Sequence changes in a nanobody against the secretory phospholipase A2 receptor

The target was the C-type lectin domain of the secretory phospholipase A2 receptor from Pongo abelii.

Target sequence: HGGFCYKIDTVLRSFDQASSGYYCPPALVTITNRFEQAFITSLIGSVVKMKDSYFWIALQDQNDTGEYTWKPAGQKPEPVQYTHWNAHQPRYSGGCVAMRGRHPPGRWEVKHCRHFKAMSLC

Starting nanobody, numbered sequentially along the chain: QVQLQESGGGLVQAGGSLRLSCAASGSSFSVINMGWYRQAPGKQRELVAAIDDKGITDYANSVKGRFTISRDNAANTVYLQMNSLKPEDTAVYYCNVQITTSELAGPEYWGQGTQVTVSS

Predicted complex (target, then binder):
């Protein structure tokens, strides 16, 4: 298991703000396997036990190609192999991805990059 | 639960004006963001204008200077004043709100849509 260091930024921000590297240093999280996803799901569940919430992760369709890629700040885009999409997701191209805190916890949904406000996983 | 009621759409001649409104109703919620999206036939839904709980606005480039978004926080109502309408503004316009109940971020709600048709 190595040591993983995750941080939650509870200030509501757009994806563009959260992904800049300024508010969520060093970068929004990437998630590459089911064990990492399970740990993060447990972590956010312990923080937001009673309420719906959303958390930005480093996944977006920056160029509106229909393909979502990992792009943490200061890094080149990486293709996605592991996914944890909620039902009927991704529902559009060109969006940014937030993880649900509850109902169901941990599932990924596409949100508008500039308009939708969420917490961040760093 | 939050219910959205949209109004103000219709048919208008190019150069004309319309005012859209969308009221959010329900119990025990606060509205973080309100906005308007539109979807023309064969296209994806796009952001037209948005306003947050601090009054900060965002507009699509194609509507800047012609459309004005505003909100009445007491009534949880958002308005879109649409001036100098062009045929390319023809679309179904959707109200969108993001709420919180007693937490930092909450769910997003969409209206059923209202048709705006601009004839040349």
């Amino acid at each position: 298991h190595g040591g993983f260091c995750y941080k939650i930024d509870t200030v509501l921000r757009s994806f563009d703000q959260a992904s800049s590297g300024y508010y969520c240093p060093p970068a929004l999280v990437t998630i590459t396997n089911r064990f990492e996803q399970a740990f993060i799901t447990s972590l956010i569940g312990s923080v937001v036990k009673m309420k719906d919430s959303y958390f930005w992760i480093a996944l977006q369709d920056q160029n509106d190609t229909g393909e979502y890629t990992w792009k943490p700040a200061g890094q080149k885009p990486e293709p996605v192999q592991y996914t944890h999409w909620n039902a009927h997701q991704p529902r559009y191209s060109g969006g940014c991805v937030a993880m649900r805190g509850r109902h169901p916890p941990g599932r990924w949904e596409v949100k508008h990059c500039r308009h939708f406000k969420a917490m961040s996983l760093c | 639960q939050v219910q959205l009621q949209e109004s103000g759409g219709g048919l208008v001649q190019a150069g004309g004006s319309l005012r859209l409104s969308c009221a959010a109703s329900g119990s025990s919620f606060s509205v973080i963001n309100m906005g308007w999206y539109r979807q023309a036939p064969g296209k994806q839904r796009e952001l037209v204008a948005a306003i947050d709980d601090k009054g900060i606005t965002d507009y699509a480039n194609s509507v800047k200077g012609r459309f004005t978004i505003s909100r009445d926080n007491a009534a949880n109502t958002v308005y879109l004043q649409m001036n100098s309408l062009k045929p390319e503004d023809t679309a179904v316009y959707y109200c969108n709100v993001q709420i919180t109940t007693s937490e930092l971020a909450g769910p997003e709600y969409w209206g059923q849509g209202t048709q705006v048709t601009v004839s040349s």

All structures, and all gains, losses and neutral effects, were computed rather than measured.

Round 1. The starting binder, the first parent, received p.Gly35Ser/p.Asp52Leu/p.Gly106Leu. Binder Asp52 had formed a salt bridge with target Lys117, while the glycines grazed target His115 (Gly35) and Asp52, Tyr54 and Phe116 (Gly106). The variant was predicted to be strongly affinity-lowering and was dropped. No reliable complex emerged, possibly because of the lost charge pair or crowding at either glycine.

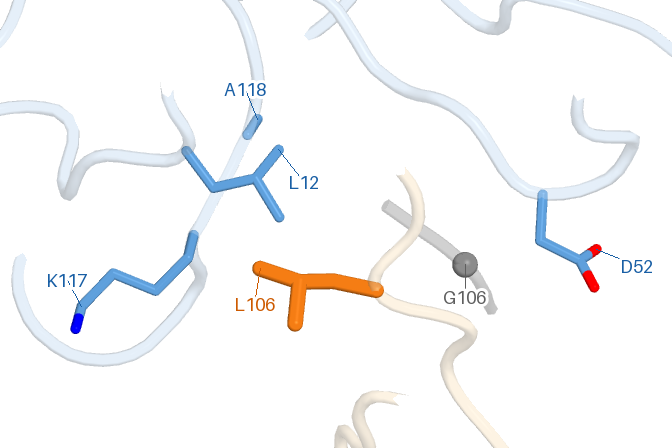
Binder p.Gly106Leu (old residue gray, new orange) with target Leu12, Asp52 and Lys117 (blue). In every panel, a dashed line is a polar contact in that particular model; only those that persist from model to model count as bonds in the text.

Round 2. In p.Ile32Leu/p.Asp52Arg/p.Ser102Asn, the same aspartate changed along with Ile32, which had brushed target Leu12 and Lys117, and Ser102, which had brushed target Lys51. The variant showed greatly reduced predicted binding and was discarded. It could not be placed confidently; arginine may have repelled target Lys117.

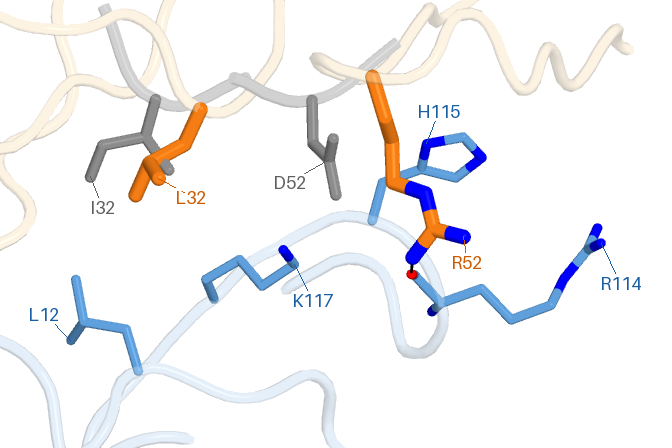
Binder p.Ile32Leu/p.Asp52Arg with target Leu12, Arg114, His115 and Lys117.

Round 3. Before p.Gly35Gln/p.Ala105Val, binder Gly35 had grazed target His115 and Ala105 had rested against target Leu12. The variant was predicted to perform worse than the parent, which was kept. Val105 still met Leu12, Gln35 skimmed target His112 and His115, and binder Ile32 settled against target Lys117. These contacts did not explain the decline.

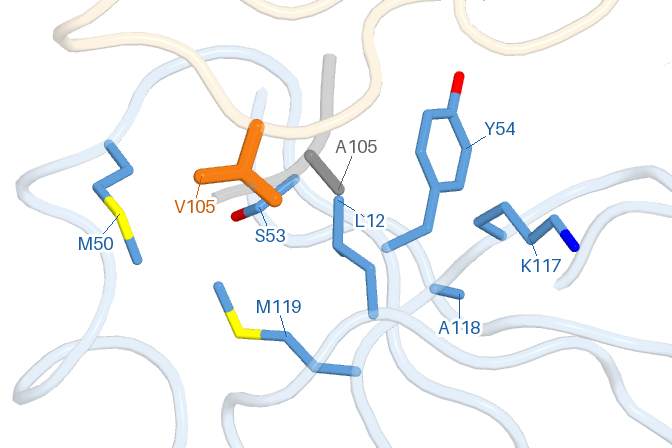
Binder p.Ala105Val with target Leu12, Tyr54 and Met119.

Round 4. Changes p.Ile56Glu/p.Leu104Glu replaced a CDR2 isoleucine without stable contacts and a CDR3 leucine lying against target Met119. The variant was computed to be affinity-enhancing and became the parent. Glu56 remained unengaged, Glu104 lay near the like-charged target Asp52, and binder Ile32 gained packing against target Lys117. Neither glutamate's contacts accounted for the gain.

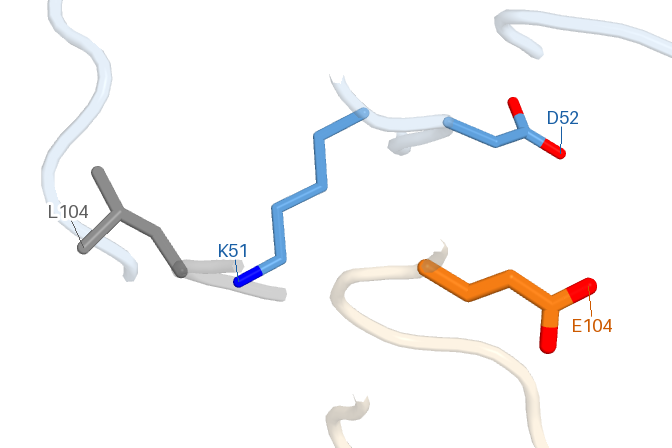
Binder p.Leu104Glu with target Lys51 and Asp52, the earlier binder overlaid on the new pose.

Round 5. Changes p.Gly35Leu/p.Asp58Trp altered the glycine beside target His115 and an aspartate salt-bridged to target Arg114. Modelled binding fell sharply, and the parent stood. No credible pose was found. Tryptophan cannot replace the charge pair, and leucine may have been too bulky at position 35.

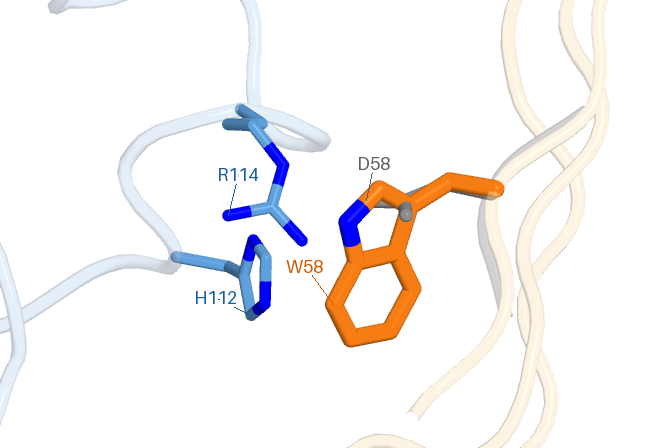
Binder p.Asp58Trp, overlaid on the parent's pose, with target His112 and Arg114.

Round 6. Before p.Ser102Gly/p.Gly106Asn, binder Ser102 had lightly touched target Met50 and Lys51, and Gly106 target Tyr54 and Phe116. The variant performed worse than the parent in the prediction and was dropped. Gly102 had no stable partner, while Asn106 met target Leu12 and hydrogen-bonded to the target backbone at Asp52, Tyr54 and Lys117. Binder Thr101 and Glu103 lost backbone hydrogen bonds to target Lys51 and Asp52, suggesting that the new contacts displaced useful ones.

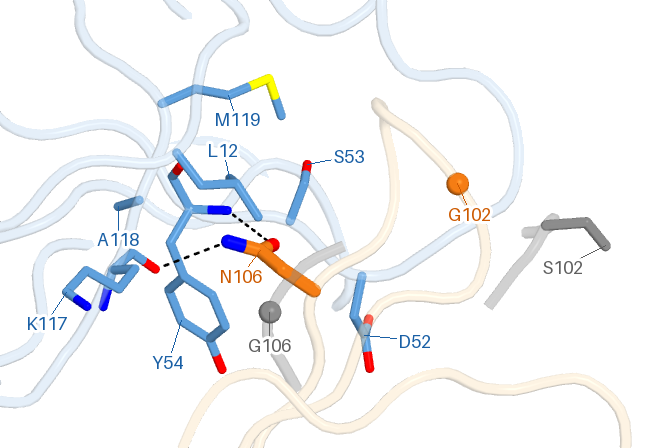
Binder p.Ser102Gly/p.Gly106Asn with target Leu12, Asp52, Tyr54 and Lys117.

Round 7. Changes p.Ser102Glu/p.Ala105Pro affected the same serine and binder Ala105, which had lain against target Leu12 and Lys51 and hydrogen-bonded through its backbone to target Asp52 and Ser53. The pair was predicted to be strongly affinity-lowering and was not retained. No dependable pose resulted. Proline lacks an amide hydrogen and may have disrupted the backbone pairing.

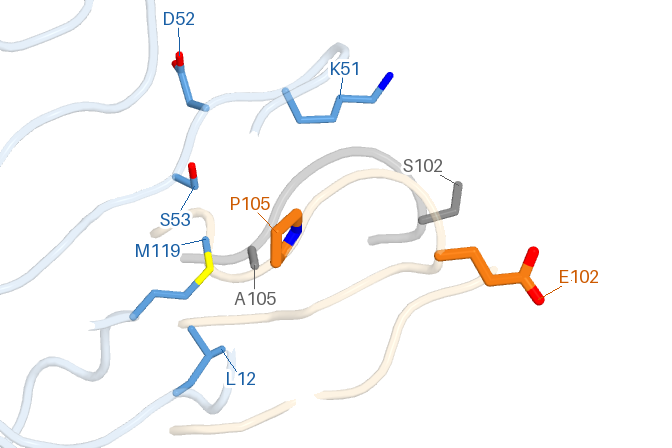
Binder p.Ser102Glu/p.Ala105Pro with target Leu12, Lys51, Asp52 and Ser53.

Round 8. Before p.Met34His/p.Glu108Leu, binder Met34 had grazed target His115, and Glu108 had salt-bridged to target Lys111 while resting on target Phe116. The variant showed much weaker computed binding and was discarded. Its placement was uncertain. Losing the salt bridge, or disturbing a methionine that usually faces the nanobody core, could have been responsible.

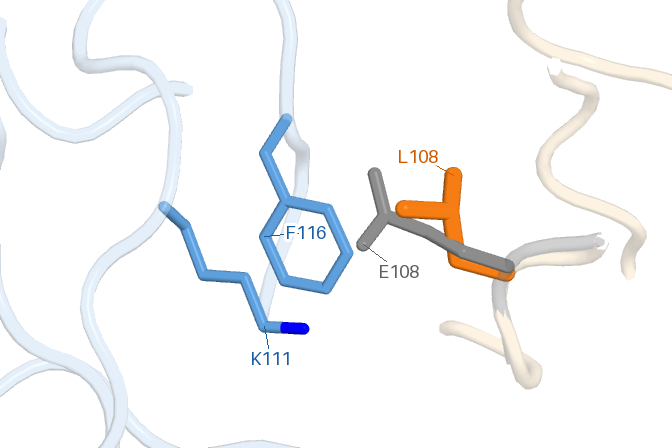
Binder p.Glu108Leu, overlaid on the parent's pose, with target Lys111 and Phe116.

Round 9. Changes p.Ser102Glu/p.Pro107Leu replaced the serine skimming target Met50 and Lys51 and a proline without stable contacts. The variant was predicted to outperform the parent and replaced it. Glu102 kept the light contacts, and Leu107 lay against target Asp52, Ser53 and Tyr54. Binder Glu104 eased away from target Asp52, although Ile32 lost its packing. Leucine's added surface plausibly helped, and the tolerance of Glu102 pointed to proline as the liability in round 7.

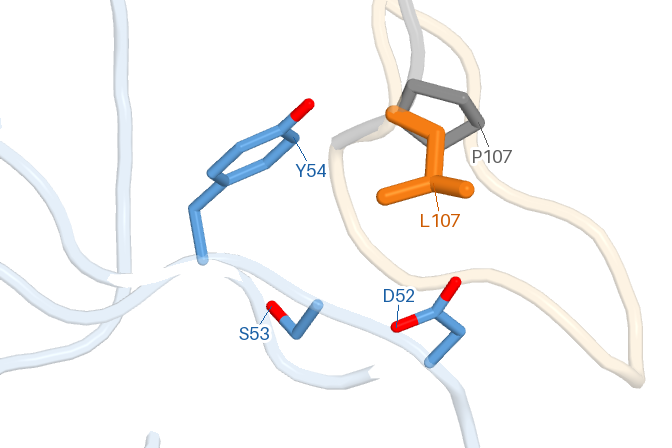
Binder p.Pro107Leu with target Asp52, Ser53 and Tyr54.

Round 10. Changes p.Ile32Thr/p.Asn33Arg fell in CDR1, where Ile32 had brushed target Leu12 and Lys117, and Asn33 had rested on target His115 and hydrogen-bonded to its backbone. The variant was modelled as strongly affinity-lowering and was dropped. No reliable complex formed; a long, positive arginine may suit poorly a site flanked by target Arg114 and Lys117.

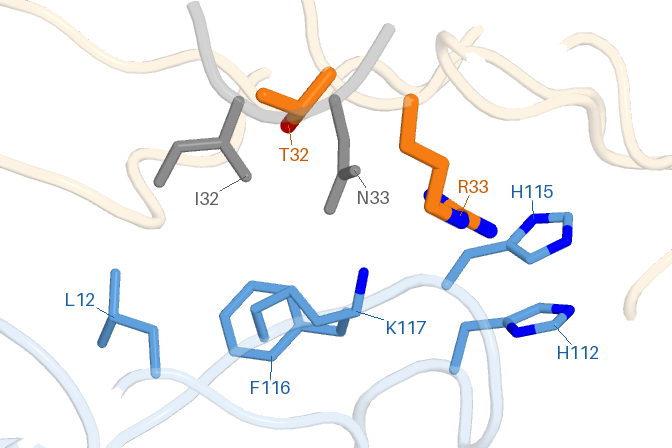
Binder p.Ile32Thr/p.Asn33Arg with target Leu12, His115 and Lys117.

Round 11. Changes p.Asp58Glu/p.Glu108Arg altered the salt-bridge partners of target Arg114 and Lys111, respectively. Predicted binding was greatly reduced, and the parent remained. The variant lacked a convincing pose. Reversing the charge opposite Lys111 seemed a likelier cause than lengthening the acid at position 58.

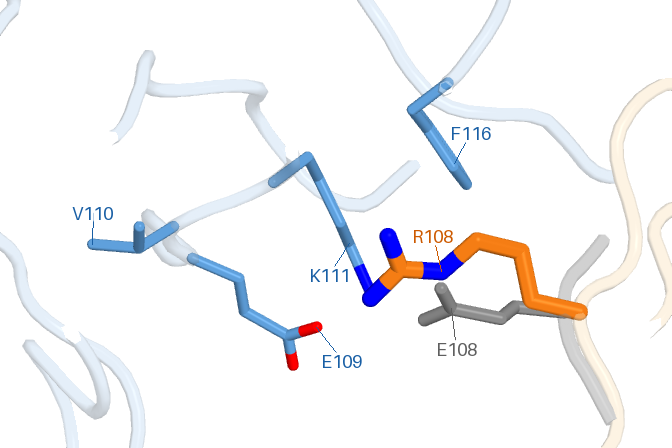
Binder p.Glu108Arg, overlaid on the parent's pose, with target Glu109, Lys111 and Phe116.

Round 12. Before p.Glu103Lys/p.Gly106Lys, binder Glu103 had paired backbones with target Asp52, and Gly106 had skimmed target Leu12, Tyr54, Phe116 and Lys117. The variant was computed to perform far worse than the parent and was discarded. It could not be positioned reliably, perhaps because the lysines crowded the loop or repelled target Lys51 and Lys117.

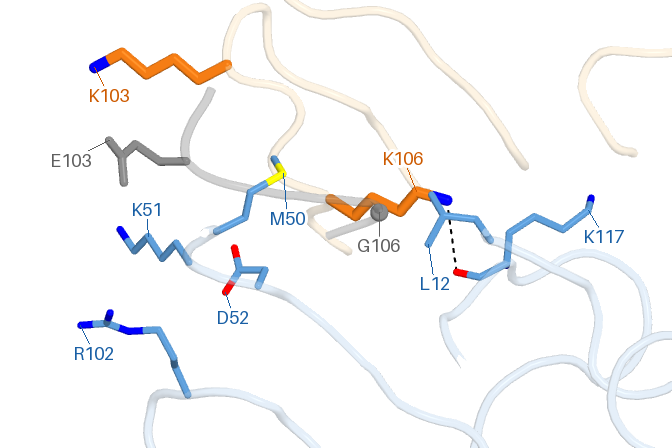
Binder p.Glu103Lys/p.Gly106Lys with target Leu12, Lys51, Asp52 and Lys117.

Round 13. Changes p.Glu104Leu/p.Leu107Pro restored two starting residues. Binder Glu104 had grazed target Lys51 and Asp52, and Leu107 had covered target Asp52 to Tyr54. The variant was predicted to be affinity-lowering and was not kept. Leu104 retained the light contacts and binder Tyr37 gained a hydrogen bond to target His115, but Pro107 disengaged. The lost packing probably contributed in this pose.

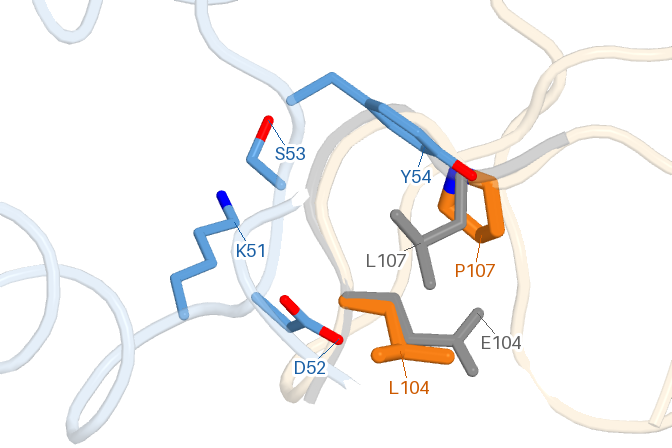
Binder p.Glu104Leu/p.Leu107Pro with target Lys51, Asp52, Ser53 and Tyr54.

Round 14. Before p.Ala50Ile/p.Asp58Glu, binder Ala50 had rested on target His115 and Asp58 had paired with target Arg114. The variant showed essentially unchanged predicted binding, and the parent stayed. Both new residues lay against His115, and binder Ala105 gained packing with target Leu12. This may have offset losing the salt bridge, the hydrogen bonds from binder Gln44 to target Ser93, and the packing of binder Leu47 against target His112.

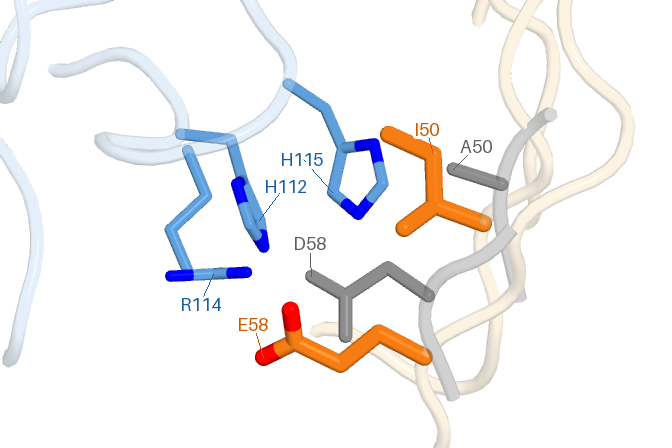
Binder p.Ala50Ile/p.Asp58Glu with target His112, Arg114 and His115.

Round 15. Changes p.Glu102Gln/p.Gly106Tyr replaced the glutamate brushing target Met50 and Lys51 and the glycine skimming target Leu12, Tyr54, Phe116 and Lys117. In the model the variant performed far worse than the parent and was dropped. Gln102 disengaged, while Tyr106 met Leu12 and paired backbones with target Asp52. The binder framework gained packing along target Arg91 to Ser93, but Gln44 lost its hydrogen bonds and Ala50 its packing. Accommodating the ring may have unsettled the wider interface.

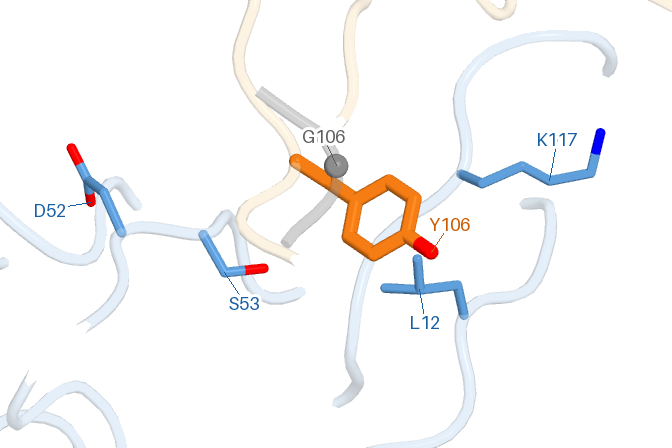
Binder p.Gly106Tyr with target Leu12, Asp52, Ser53 and Lys117.

Round 16. Before p.Ile32Thr/p.Thr100Asn/p.Glu108Gln, binder Ile32 and Thr100 had grazed target Leu12 and nearby lysines, and Glu108 had engaged target Lys111 and Phe116. The variant was computed to be strongly affinity-lowering and was discarded. The pose moved, and none of the new residues held a stable contact. As in rounds 8 and 11, losing the negative charge at 108 was a plausible cause.

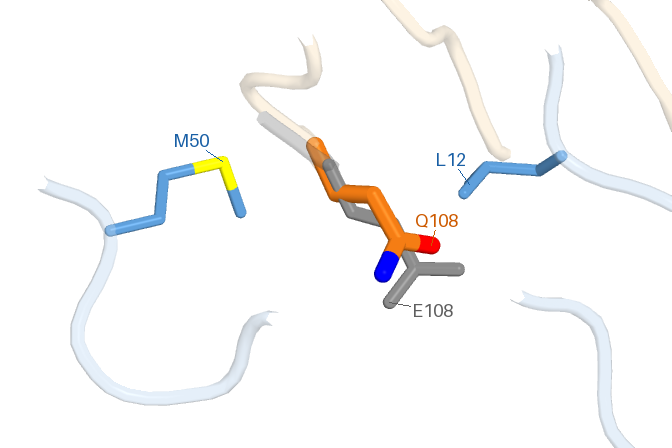
Binder p.Glu108Gln with target Leu12 and Met50, the earlier binder overlaid on the new pose.

Round 17. Changes p.Gln98Arg/p.Leu107Trp enlarged two CDR3 residues. Gln98 had lain against target Phe116 and Lys117, hydrogen-bonding to the latter's backbone, and Leu107 against target Asp52 to Tyr54. Expected binding was much reduced, and the parent stood. No trustworthy pose emerged, possibly owing to excess bulk or positive charge beside Lys117.

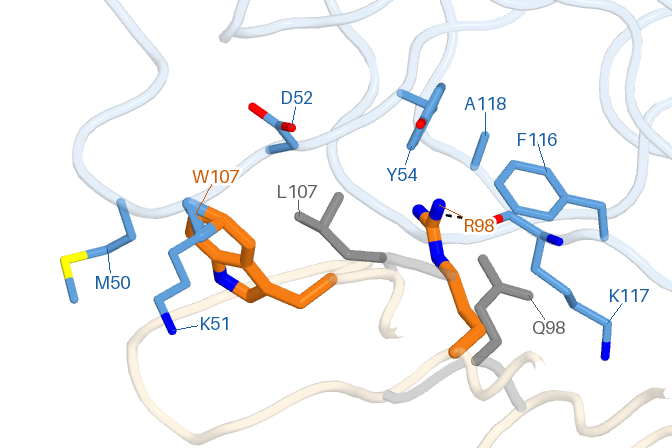
Binder p.Gln98Arg/p.Leu107Trp with target Asp52, Tyr54, Phe116 and Lys117.

Round 18. Changes p.Glu56Asp/p.Gln98Asn/p.Leu107Pro shortened the same two residues and the unengaged binder Glu56. The variant was predicted to perform better than the parent and was adopted. In a shifted pose, Asp56 formed a salt bridge with target Arg114 and hydrogen bonds with target His115, Asn98 retained only target Phe116, and Pro107 grazed target Tyr54. Binder Tyr37 and Arg45 engaged target Tyr92 and Ser93, while binder Asn33 and Gln44 lost their earlier hydrogen bonds. The new CDR2 and framework contacts may have outweighed the losses, although no change was tested alone.

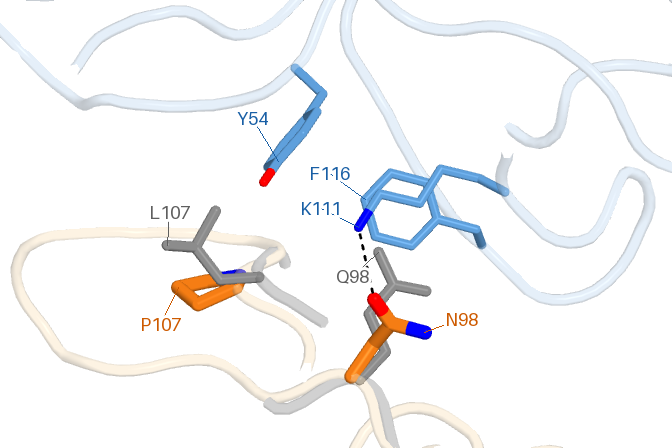
Binder p.Gln98Asn/p.Leu107Pro with target Tyr54, Lys111 and Phe116, the earlier binder overlaid on the new pose.

The best design came from round 18 and carried p.Ile56Asp/p.Gln98Asn/p.Ser102Glu/p.Leu104Glu. It was predicted to bind far better than the start, with moderate confidence in its interface.

Final sequence: QVQLQESGGGLVQAGGSLRLSCAASGSSFSVINMGWYRQAPGKQRELVAAIDDKGDTDYANSVKGRFTISRDNAANTVYLQMNSLKPEDTAVYYCNVNITTEEEAGPEYWGQGTQVTVSS

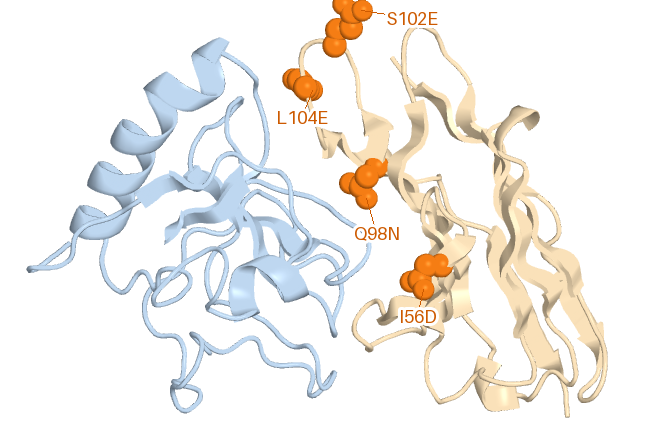
The final complex, with the target pale blue, the binder pale orange and side chains differing from the start as orange spheres.

Overall, the predictions favored short acidic and polar side chains facing the target's basic stretch from Lys111 to Lys117. Binder Asp56 paired with target Arg114, Asp58 engaged target His112 and Arg114, binder Asn33 and Asp52 rested on target His115, and Asn98 on target Phe116. Framework Tyr37, Arg45 and Trp110 supplied broad side chains around target Tyr92. Glutamates at binder 102 and 104 accompanied gains without a clear contact explanation, and Leu107 appeared useful only before the final shift in pose.

The predictions disfavored variants that enlarged binder Gly35 or Gly106, placed proline at 105, added lysine or arginine to the binding loops, or removed the acid at binder 52 or 108, although neither acid kept its salt bridge in the final pose. Because changes always came in combination, each of these preferences remained an inference.